# Designing a nanobody against a Sphingomonas MPN domain-containing protein

The site on this MPN domain-containing protein from Sphingomonas mixes greasy side chains with arginines and acidic groups. A binder must displace water from this surface without leaving buried charges unpaired.

Target sequence: MTAALKERVSDRQSIHDWKTLADYLRCVIGHSTAEHFRVLYMDSGNKLIADETLAIGTYDSVEVFPREVLSKALLCGAAAIVLAHNHPSGNAEPSIADVRMTRRIMALAKELNIDVHDHIIVTRQGQSSLRTLGLMRP

Starting nanobody: QLQLVESGGGLVQAGGSLRLSCTASGSVYDMGWFRQGPGKEREFVAYITREDGSTYYADSVKGRFTISRDNAKNTLYLQMNSLKSEDTAVYYCAAEKDPDSYDEVWGKGTRVTVSS

Structure prediction before any mutation:
Amino acid sequence: MTAALKERVSDRQSIHDWKTLADYLRCVIGHSTAEHFRVLYMDSGNKLIADETLAIGTYDSVEVFPREVLSKALLCGAAAIVLAHNHPSGNAEPSIADVRMTRRIMALAKELNIDVHDHIIVTRQGQSSLRTLGLMRP
Amino acid sequence: QLQLVESGGGLVQAGGSLRLSCTASGSVYDMGWFRQGPGKEREFVAYITREDGSTYYADSVKGRFTISRDNAKNTLYLQMNSLKSEDTAVYYCAAEKDPDSYDEVWGKGTRVTVSS
């Protein structure tokens, strides 16, 4: 625990980019009338190497398969990923399904040594971070 | 049809405690509590997995609230201690019907009012 916390503290300067990242995601998917599930794939230096919408659903749901997320990560050589989706309803809080999907992806990513930095939910006017909400701890 | 029924809401003084229950009419996967305060958007409170009972909490309730479940009774609980006025809300139970389809069911909510 202590070593993991120290690693995350050493990366805190990159956390200041979360507002810029959330603004970007809101621009690309935040106004959609259907849920879009999008993944940002990053190298070990946190440079974006791929940015993919992996699923498009309905007004209030989207099906995501963790296998698809992680197979793409392996194919493009990602060391880390950021998960994102929008809520057309305008409510940026996660659903129980969002938490479950995130947890499943994290469990598989851990076995592949791929870091899941965050899951960001965007709407037209706002966003939330599952990491900030404390929903990404083991 | 799967239904969730919350109970245990009421009026309580700040610093007090309250225990919410949510009974599902059938078997469910992961479950959680959400709440909506006056004039606010619905927010996440707590989540518990079916498989191993792992729990997750919003920062605003950590250390004060405890989520638990009894799978034999299809019942979810929320023990709320050290209640504050900002905990005043309608509390909703949610459950996932199928782990792979992302279908979820919501209860109608139970009102909690924390007076000063």
């Amino acid at each position: 625990m202590t070593a993991a916390l120290k690693e995350r503290v050493s990366d805190r300067q990159s956390i200041h980019d979360w507002k810029t990242l959330a603004d970007y995601l809101r621009c690309v998917i935040g106004h959609s009338t259907a849920e879009h599930f999008r993944v940002l794939y990053m190298d070990s230096g946190n440079k974006l190497i791929a940015d993919e919408t992996l699923a498009i659903g309905t007004y209030d749901s989207v099906e995501v398969f963790p296998r698809e997320v992680l197979s793409k990560a392996l194919l493009c050589g990602a060391a880390a990923i950021v998960l994102a989706h929008n809520h057309p309803s305008g409510n940026a809080e996660p659903s129980i399904a969002d938490v479950r999907m995130t947890r499943r992806i994290m469990a598989l990513a851990k076995e592949l040594n791929i870091d899941v930095h965050d899951h960001i939910i965007v709407t037209r006017q706002g966003q939330s971070s599952l990491r900030t909400l404390g929903l990404m701890r083991p | 049809q799967l239904q969730l029924v919350e109970s245990g809401g009421g009026l309580v003084q700040a610093g007090g405690s309250l225990r919410l229950s949510c009974t599902a009419s059938g078997s469910v996967y992961d479950m959680g509590w959400f709440r909506q305060g006056p004039g606010k958007e619905r927010e996440f409170v707590a989540y518990i997995t079916r498989e191993d009972g792992s729990t997750y909490y919003a920062d605003s309730v950590k250390g004060r609230f405890t989520i638990s479940r009894d799978n034999a009774k299809n019942t979810l609980y929320l023990q709320m201690n050290s209640l504050k006025s900002e905990d005043t809300a309608v509390y909703y139970c949610a459950a996932e019907k199928d782990p792979d389809s992302y279908d979820e069911v919501w209860g109608k909510g139970t009102r909690v009012t924390v007076s000063s």

All structures and outcomes here are computed predictions, untested by experiment. Numbering runs sequentially along each chain, not by an antibody scheme, and residues are the binder's unless assigned to the target. Each mutant is made from and compared with the reference, the best design so far. The first reference is the starting nanobody, which has no reliable placement on the target.

1. Y56E puts an acid at the end of CDR2, and S101Y adds a ring to CDR3. Neither old residue has assignable contacts. Does the pair sacrifice binding strength? Prediction: Yes, modelled strength is sacrificed. The mutant also lacks a reliable placement, so contacts cannot explain the loss.

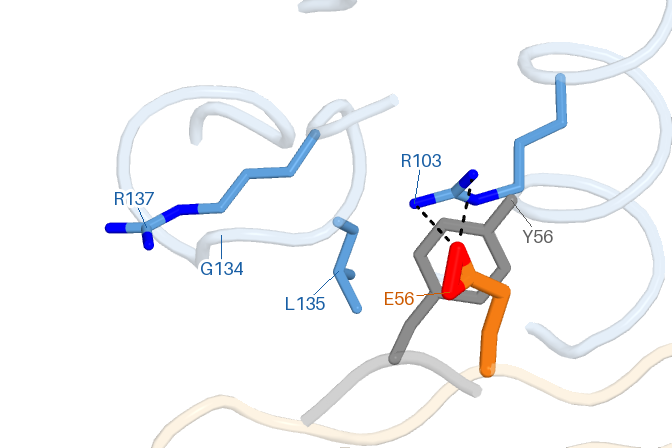
Y56E near target R103, L135 and R137, with the old side chain gray, the new one orange and target residues blue. Throughout, dashed lines are the polar contacts of just the one model drawn; some don't hold up in repeat predictions, and the text doesn't count them.

2. Y102P exchanges a CDR3 tyrosine with no known partners for a rigid proline. Keep or toss, binding-wise? Prediction: Toss; computed binding worsens. Neither design docks convincingly, leaving the cause open.

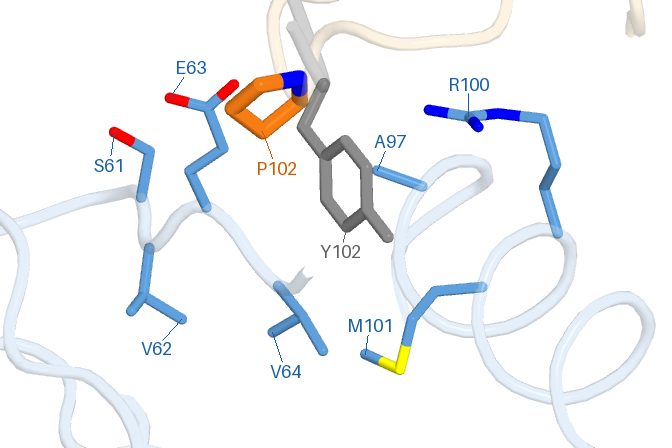
Y102P with target S61, V62, E63 and A97.

3. Y47I, at the edge of CDR2, and A95L, at the base of CDR3, put branched hydrocarbons where contacts are undefined. Claim: mutant and reference bind about equally. True or false? Prediction: False; the mutant is expected to bind worse. There is no trustworthy interface to show why.

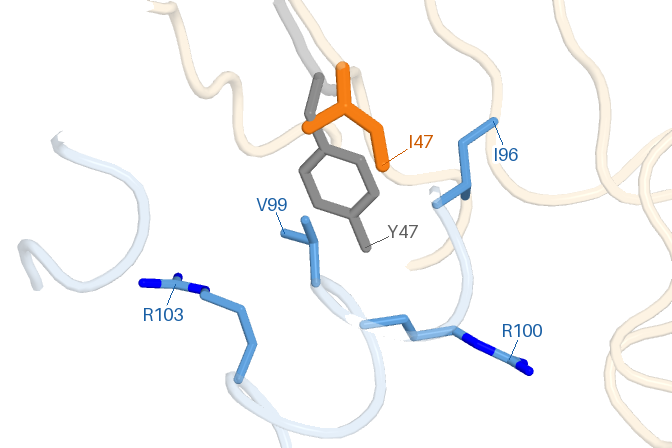
Y47I with target I96, V99, R100 and R103.

4. P99D trades a CDR3 proline, also without defined partners, for a more flexible acid. Does the binder hold on any differently? Prediction: Yes, its modelled hold weakens. Docking stays uncertain, and so does the reason.

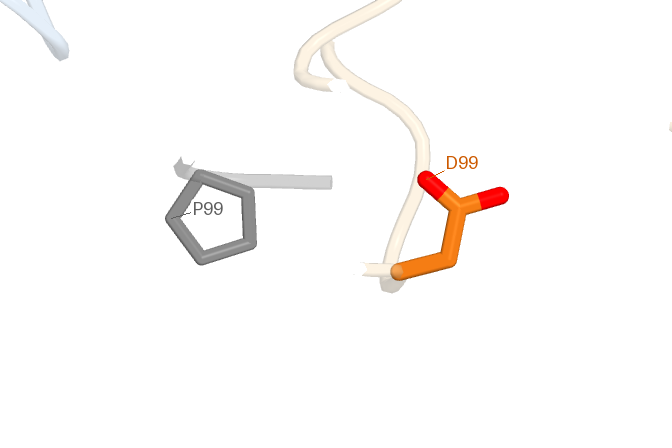
P99D, with the old binder laid onto the new pose and no target residue close enough to draw.

5. E96L makes an early CDR3 position hydrophobic. The glutamate has no assignable contacts. Is this harmful or helpful to the complex? Prediction: Very helpful, and the mutant becomes the reference. The binder now docks convincingly, with L96 against target I96, A97 and R100. Leucine probably suits this nonpolar patch of helix because it can be buried without the cost of dehydrating a charge.

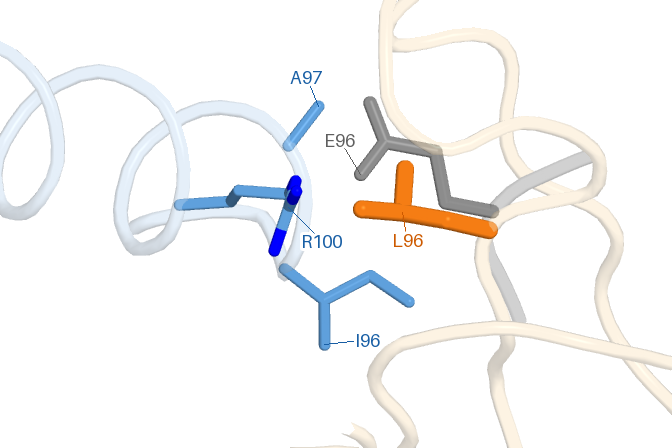
E96L with target I96, A97 and R100.

6. K97E reverses the charge of a CDR3 lysine that makes no lasting target contact. Is it favourable or unfavourable for binding? Prediction: Neither; it looks neutral, and the reference stands. The glutamate finds no partner either, which may be why charge matters little here.

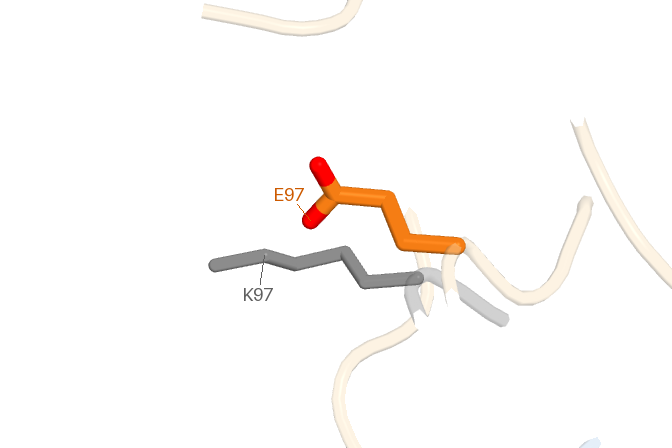
K97E, with no target residue close enough to draw.

7. L96G removes the side chain resting on target I96, A97 and R100. E104S replaces a CDR3 acid that lies against target S95 and hydrogen-bonds to the backbone of target I96 and A97. Does the pair sacrifice binding strength? Prediction: Yes, computed strength falls sharply. Reliable docking disappears. Losing either the nonpolar contact or the hydrogen bonds could be responsible.

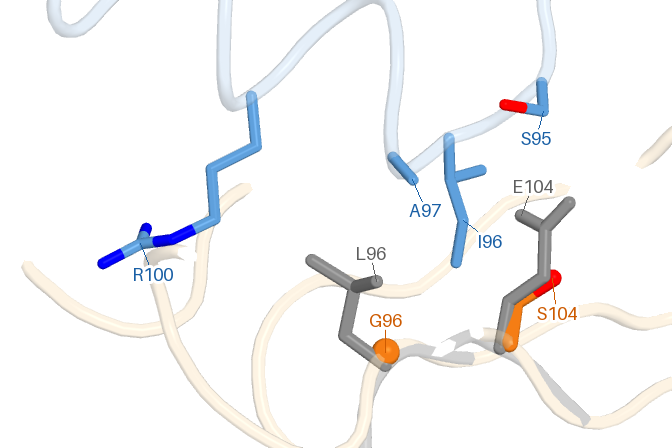
E104S and L96G, laid onto the earlier design's pose, with target S95, I96, A97 and R100.

8. Y47F removes the hydroxyl from a ring touching target I96 and V99. Y102H replaces a tyrosine that meets target A97 and M101 and hydrogen-bonds to target R104. Keep or toss? Prediction: Toss; modelled binding is far worse. F47 keeps its partners and adds target R100, while H102 touches target E63 and A97 and bonds to the backbone of target V62. The lost hydroxyls may matter, but the contacts do not clearly explain so large a drop.

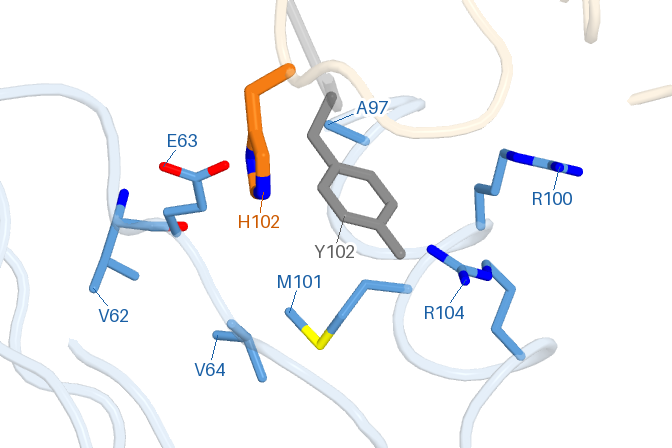
Y102H with target V62, E63, A97, M101 and R104.

9. D30K reverses a CDR1 charge that forms a salt bridge with target R100. Y102L replaces the ring contacting target A97, M101 and R104. Claim: mutant and reference bind about equally. True or false? Prediction: False; expected binding is far worse. The mutant has no dependable placement. Lysine facing arginine is a plausible cause, though its effect cannot be separated from the leucine's.

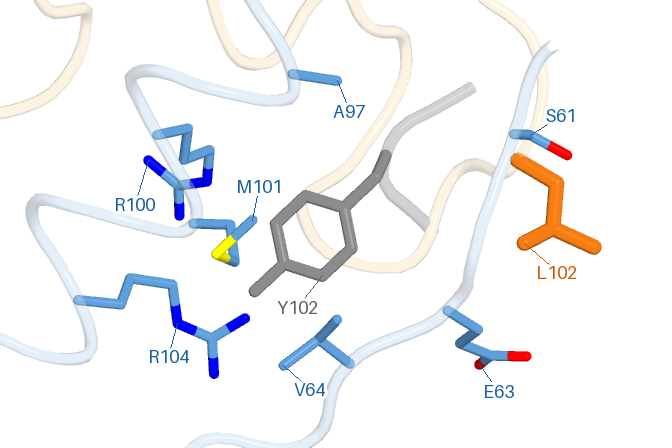
Y102L, laid onto the earlier design's pose, with target A97, R100, M101 and R104.

10. Y102R puts a long cation in place of that same tyrosine, beside target A97, M101 and R104. Does the binder hold on any differently? Prediction: Not really; the modelled hold is about the same, and the reference stays. R102 rests on target A97, bonds to the backbone of target V62 and A97, and forms a salt bridge with target D98. These gains may merely offset the tyrosine's lost contacts.

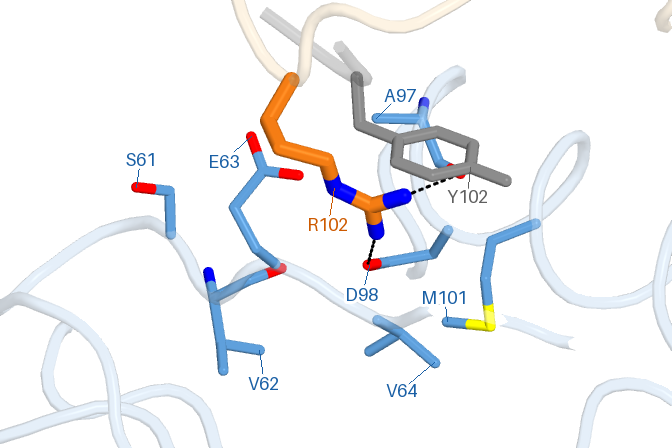
Y102R with target V62, A97, D98 and M101.

11. T49A trims a CDR2 threonine with no steady partner, while Y102P removes the ring contacting target A97, M101 and R104. Is the pair harmful or helpful to the complex? Prediction: Helpful, and both replacements enter the reference. A49 grazes target R103, and P102 sits against target loop residues S61 and V62. Y29 gains contact with target R100. Target R103 loses its hydrogen bond to Y56 but gains packing from Y47 and a salt bridge from D52. This wider adjustment may explain the gain. Y102P alone fares worse in mutant 2, so either its effect depends on context or T49A supplies the benefit.

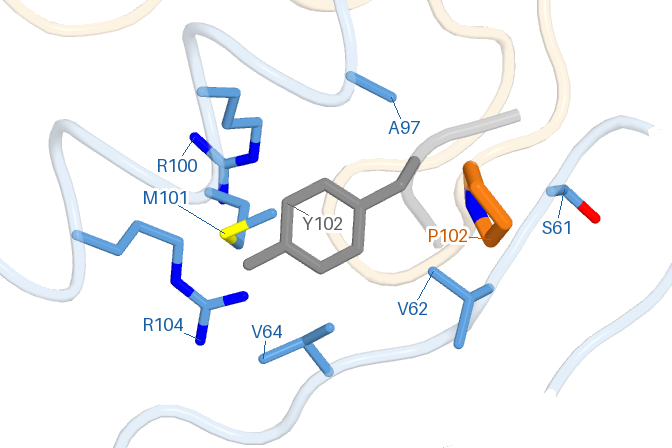
Y102P with target S61, V62, A97, M101 and R104.

12. L96E and P102Y restore two starting residues. The leucine touches target I96, A97 and R100, and the proline touches target S61 and V62. Is this favourable or unfavourable for binding? Prediction: Unfavourable. E96 forms a salt bridge with target R100 but loses target A97, while Y102 adds target E63 and a bond to the backbone of target V64. Elsewhere F44 and Y56 gain packing, but Y29, R42 and D100 lose their links to target R100, N91 and R104, respectively. The new polar contacts apparently fail to repay these losses and the cost of burying an acid.

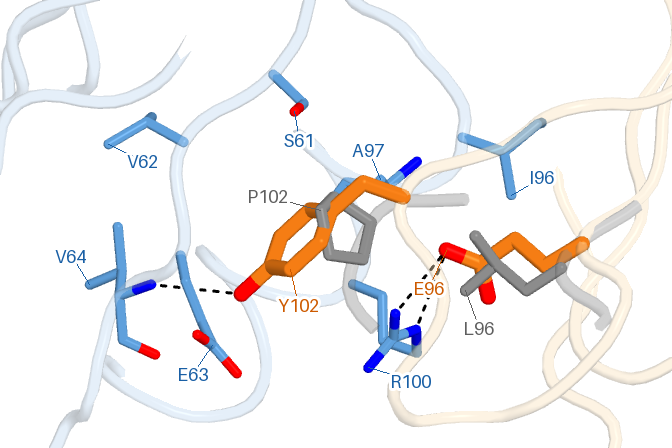
P102Y and L96E with target S61, V62, V64, I96 and R100.

13. E104D shortens the acid that touches target I96 and hydrogen-bonds to target S95 and the backbone of target I96 and A97. Does it sacrifice binding strength? Prediction: No, computed strength improves, and this becomes the reference. D104 keeps the backbone bonds and lies against target S95 and I96. Y56 regains its bond to target R103, although E43 leaves target E93 and D103 approaches the like-charged target D60. A carboxylate suits the exposed amides at the start of a helix, and the shorter side chain may give up less freedom to reach them.

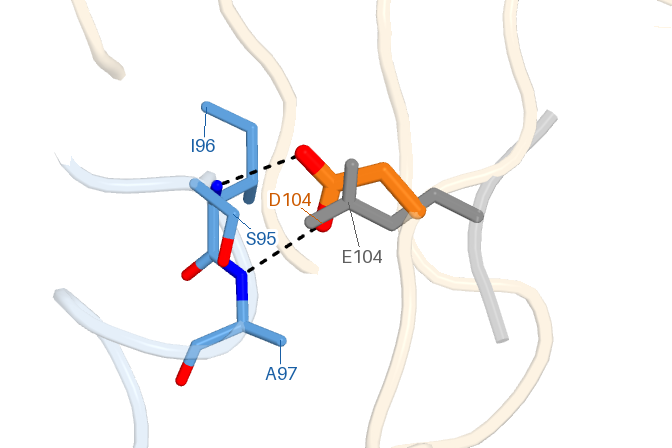
E104D with target S95, I96 and A97.

14. Y47Q puts a polar amide in place of the ring covering target I96, V99 and R103. D104L puts a hydrocarbon in place of the acid bonded to the backbone of target I96 and A97. Keep or toss? Prediction: Toss; modelled binding worsens greatly. Docking becomes unreliable. Leucine cannot accept those hydrogen bonds and glutamine probably covers the patch poorly, so either may be responsible.

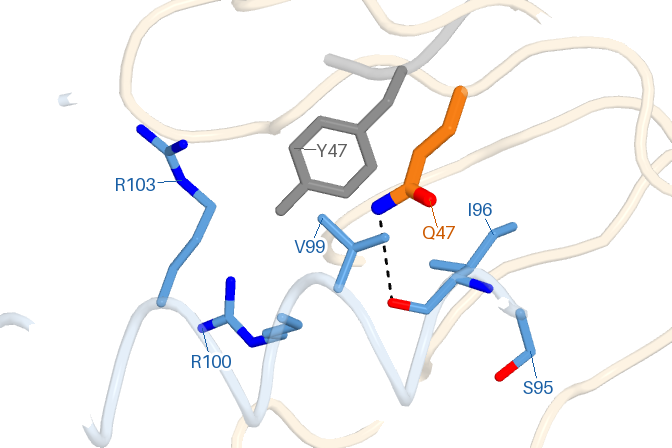
Y47Q with target I96, V99, R100 and R103.

15. K97E is made in the current reference, where the lysine still has no lasting target contact. Claim: the two designs bind about equally. True or false? Prediction: True, expected binding is about equal, and K97 stays. Glutamate again finds no partner, consistent with a position outside the interface.

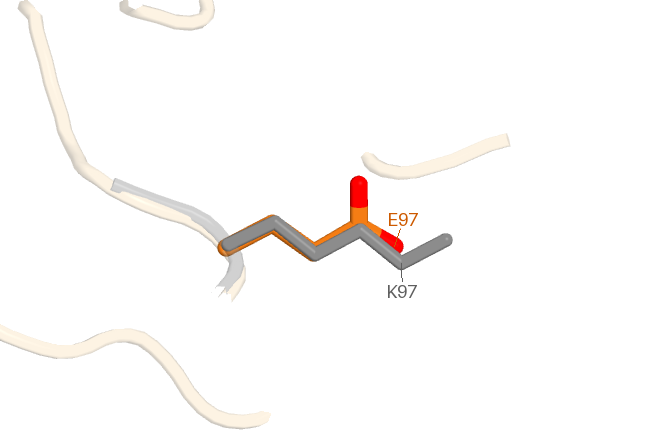
K97E, with no target residue near enough to be shown.

16. S54A removes a hydroxyl from a CDR2 residue that brushes target R103. D103S neutralizes a CDR3 acid lying against target S61 and near target D60. Does the binder hold on any differently? Prediction: Yes, it is modelled to hold on better, and both replacements are kept. A54 still brushes target R103, and S103 lightly touches target D60, S61 and A97. Relief of repulsion between acids is a likely reason, though neither replacement is tested alone.

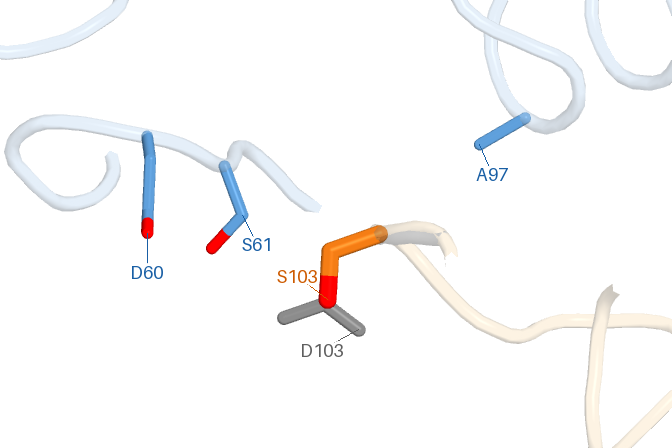
D103S with target D60, S61 and A97.

The best design overall is mutant 16, carrying T49A, S54A, E96L, Y102P, D103S and E104D. It has a confidently modelled interface and is predicted to bind far better than the start.

Final sequence: QLQLVESGGGLVQAGGSLRLSCTASGSVYDMGWFRQGPGKEREFVAYIAREDGATYYADSVKGRFTISRDNAKNTLYLQMNSLKSEDTAVYYCAALKDPDSPSDVWGKGTRVTVSS

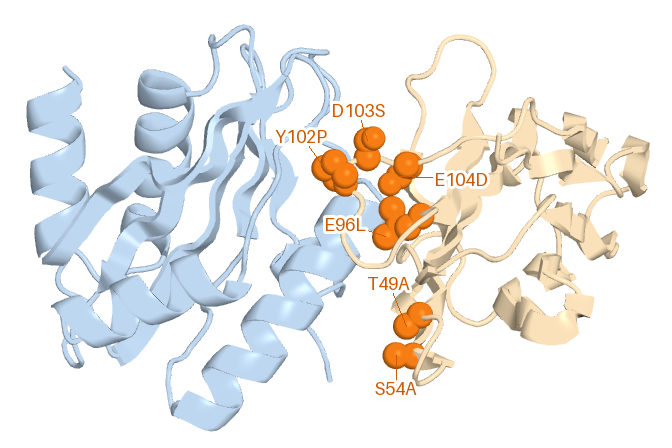
The final complex, with the target pale blue, the binder pale orange and side chains that differ from the start as orange spheres.

The predictions favor a binder that covers the target helix around I96, A97 and V99 with nonpolar surface, supplied by L96, F34 and Y47. They also favor an acid at binder position 104, preferably aspartate, to meet the backbone where that helix begins. L96 and D104 have the clearest support, since each improves the design as a single replacement.

Around this core, the favored design pairs D30 and D52 with target R100 and R103, and lays Y29 and Y56 against the same arginines. Facing the target loop from D60 to E63, it has compact, neutral P102 and S103, though each arrives with a partner replacement.

The predictions argue against glutamate or glycine at binder position 96. Less certainly, they argue against a positive charge at 30, an acid at 103, and losing the tyrosine at 47 or the acid at 104. Reversing the charge at binder position 97 makes little difference, and an added salt bridge does not ensure better predicted binding.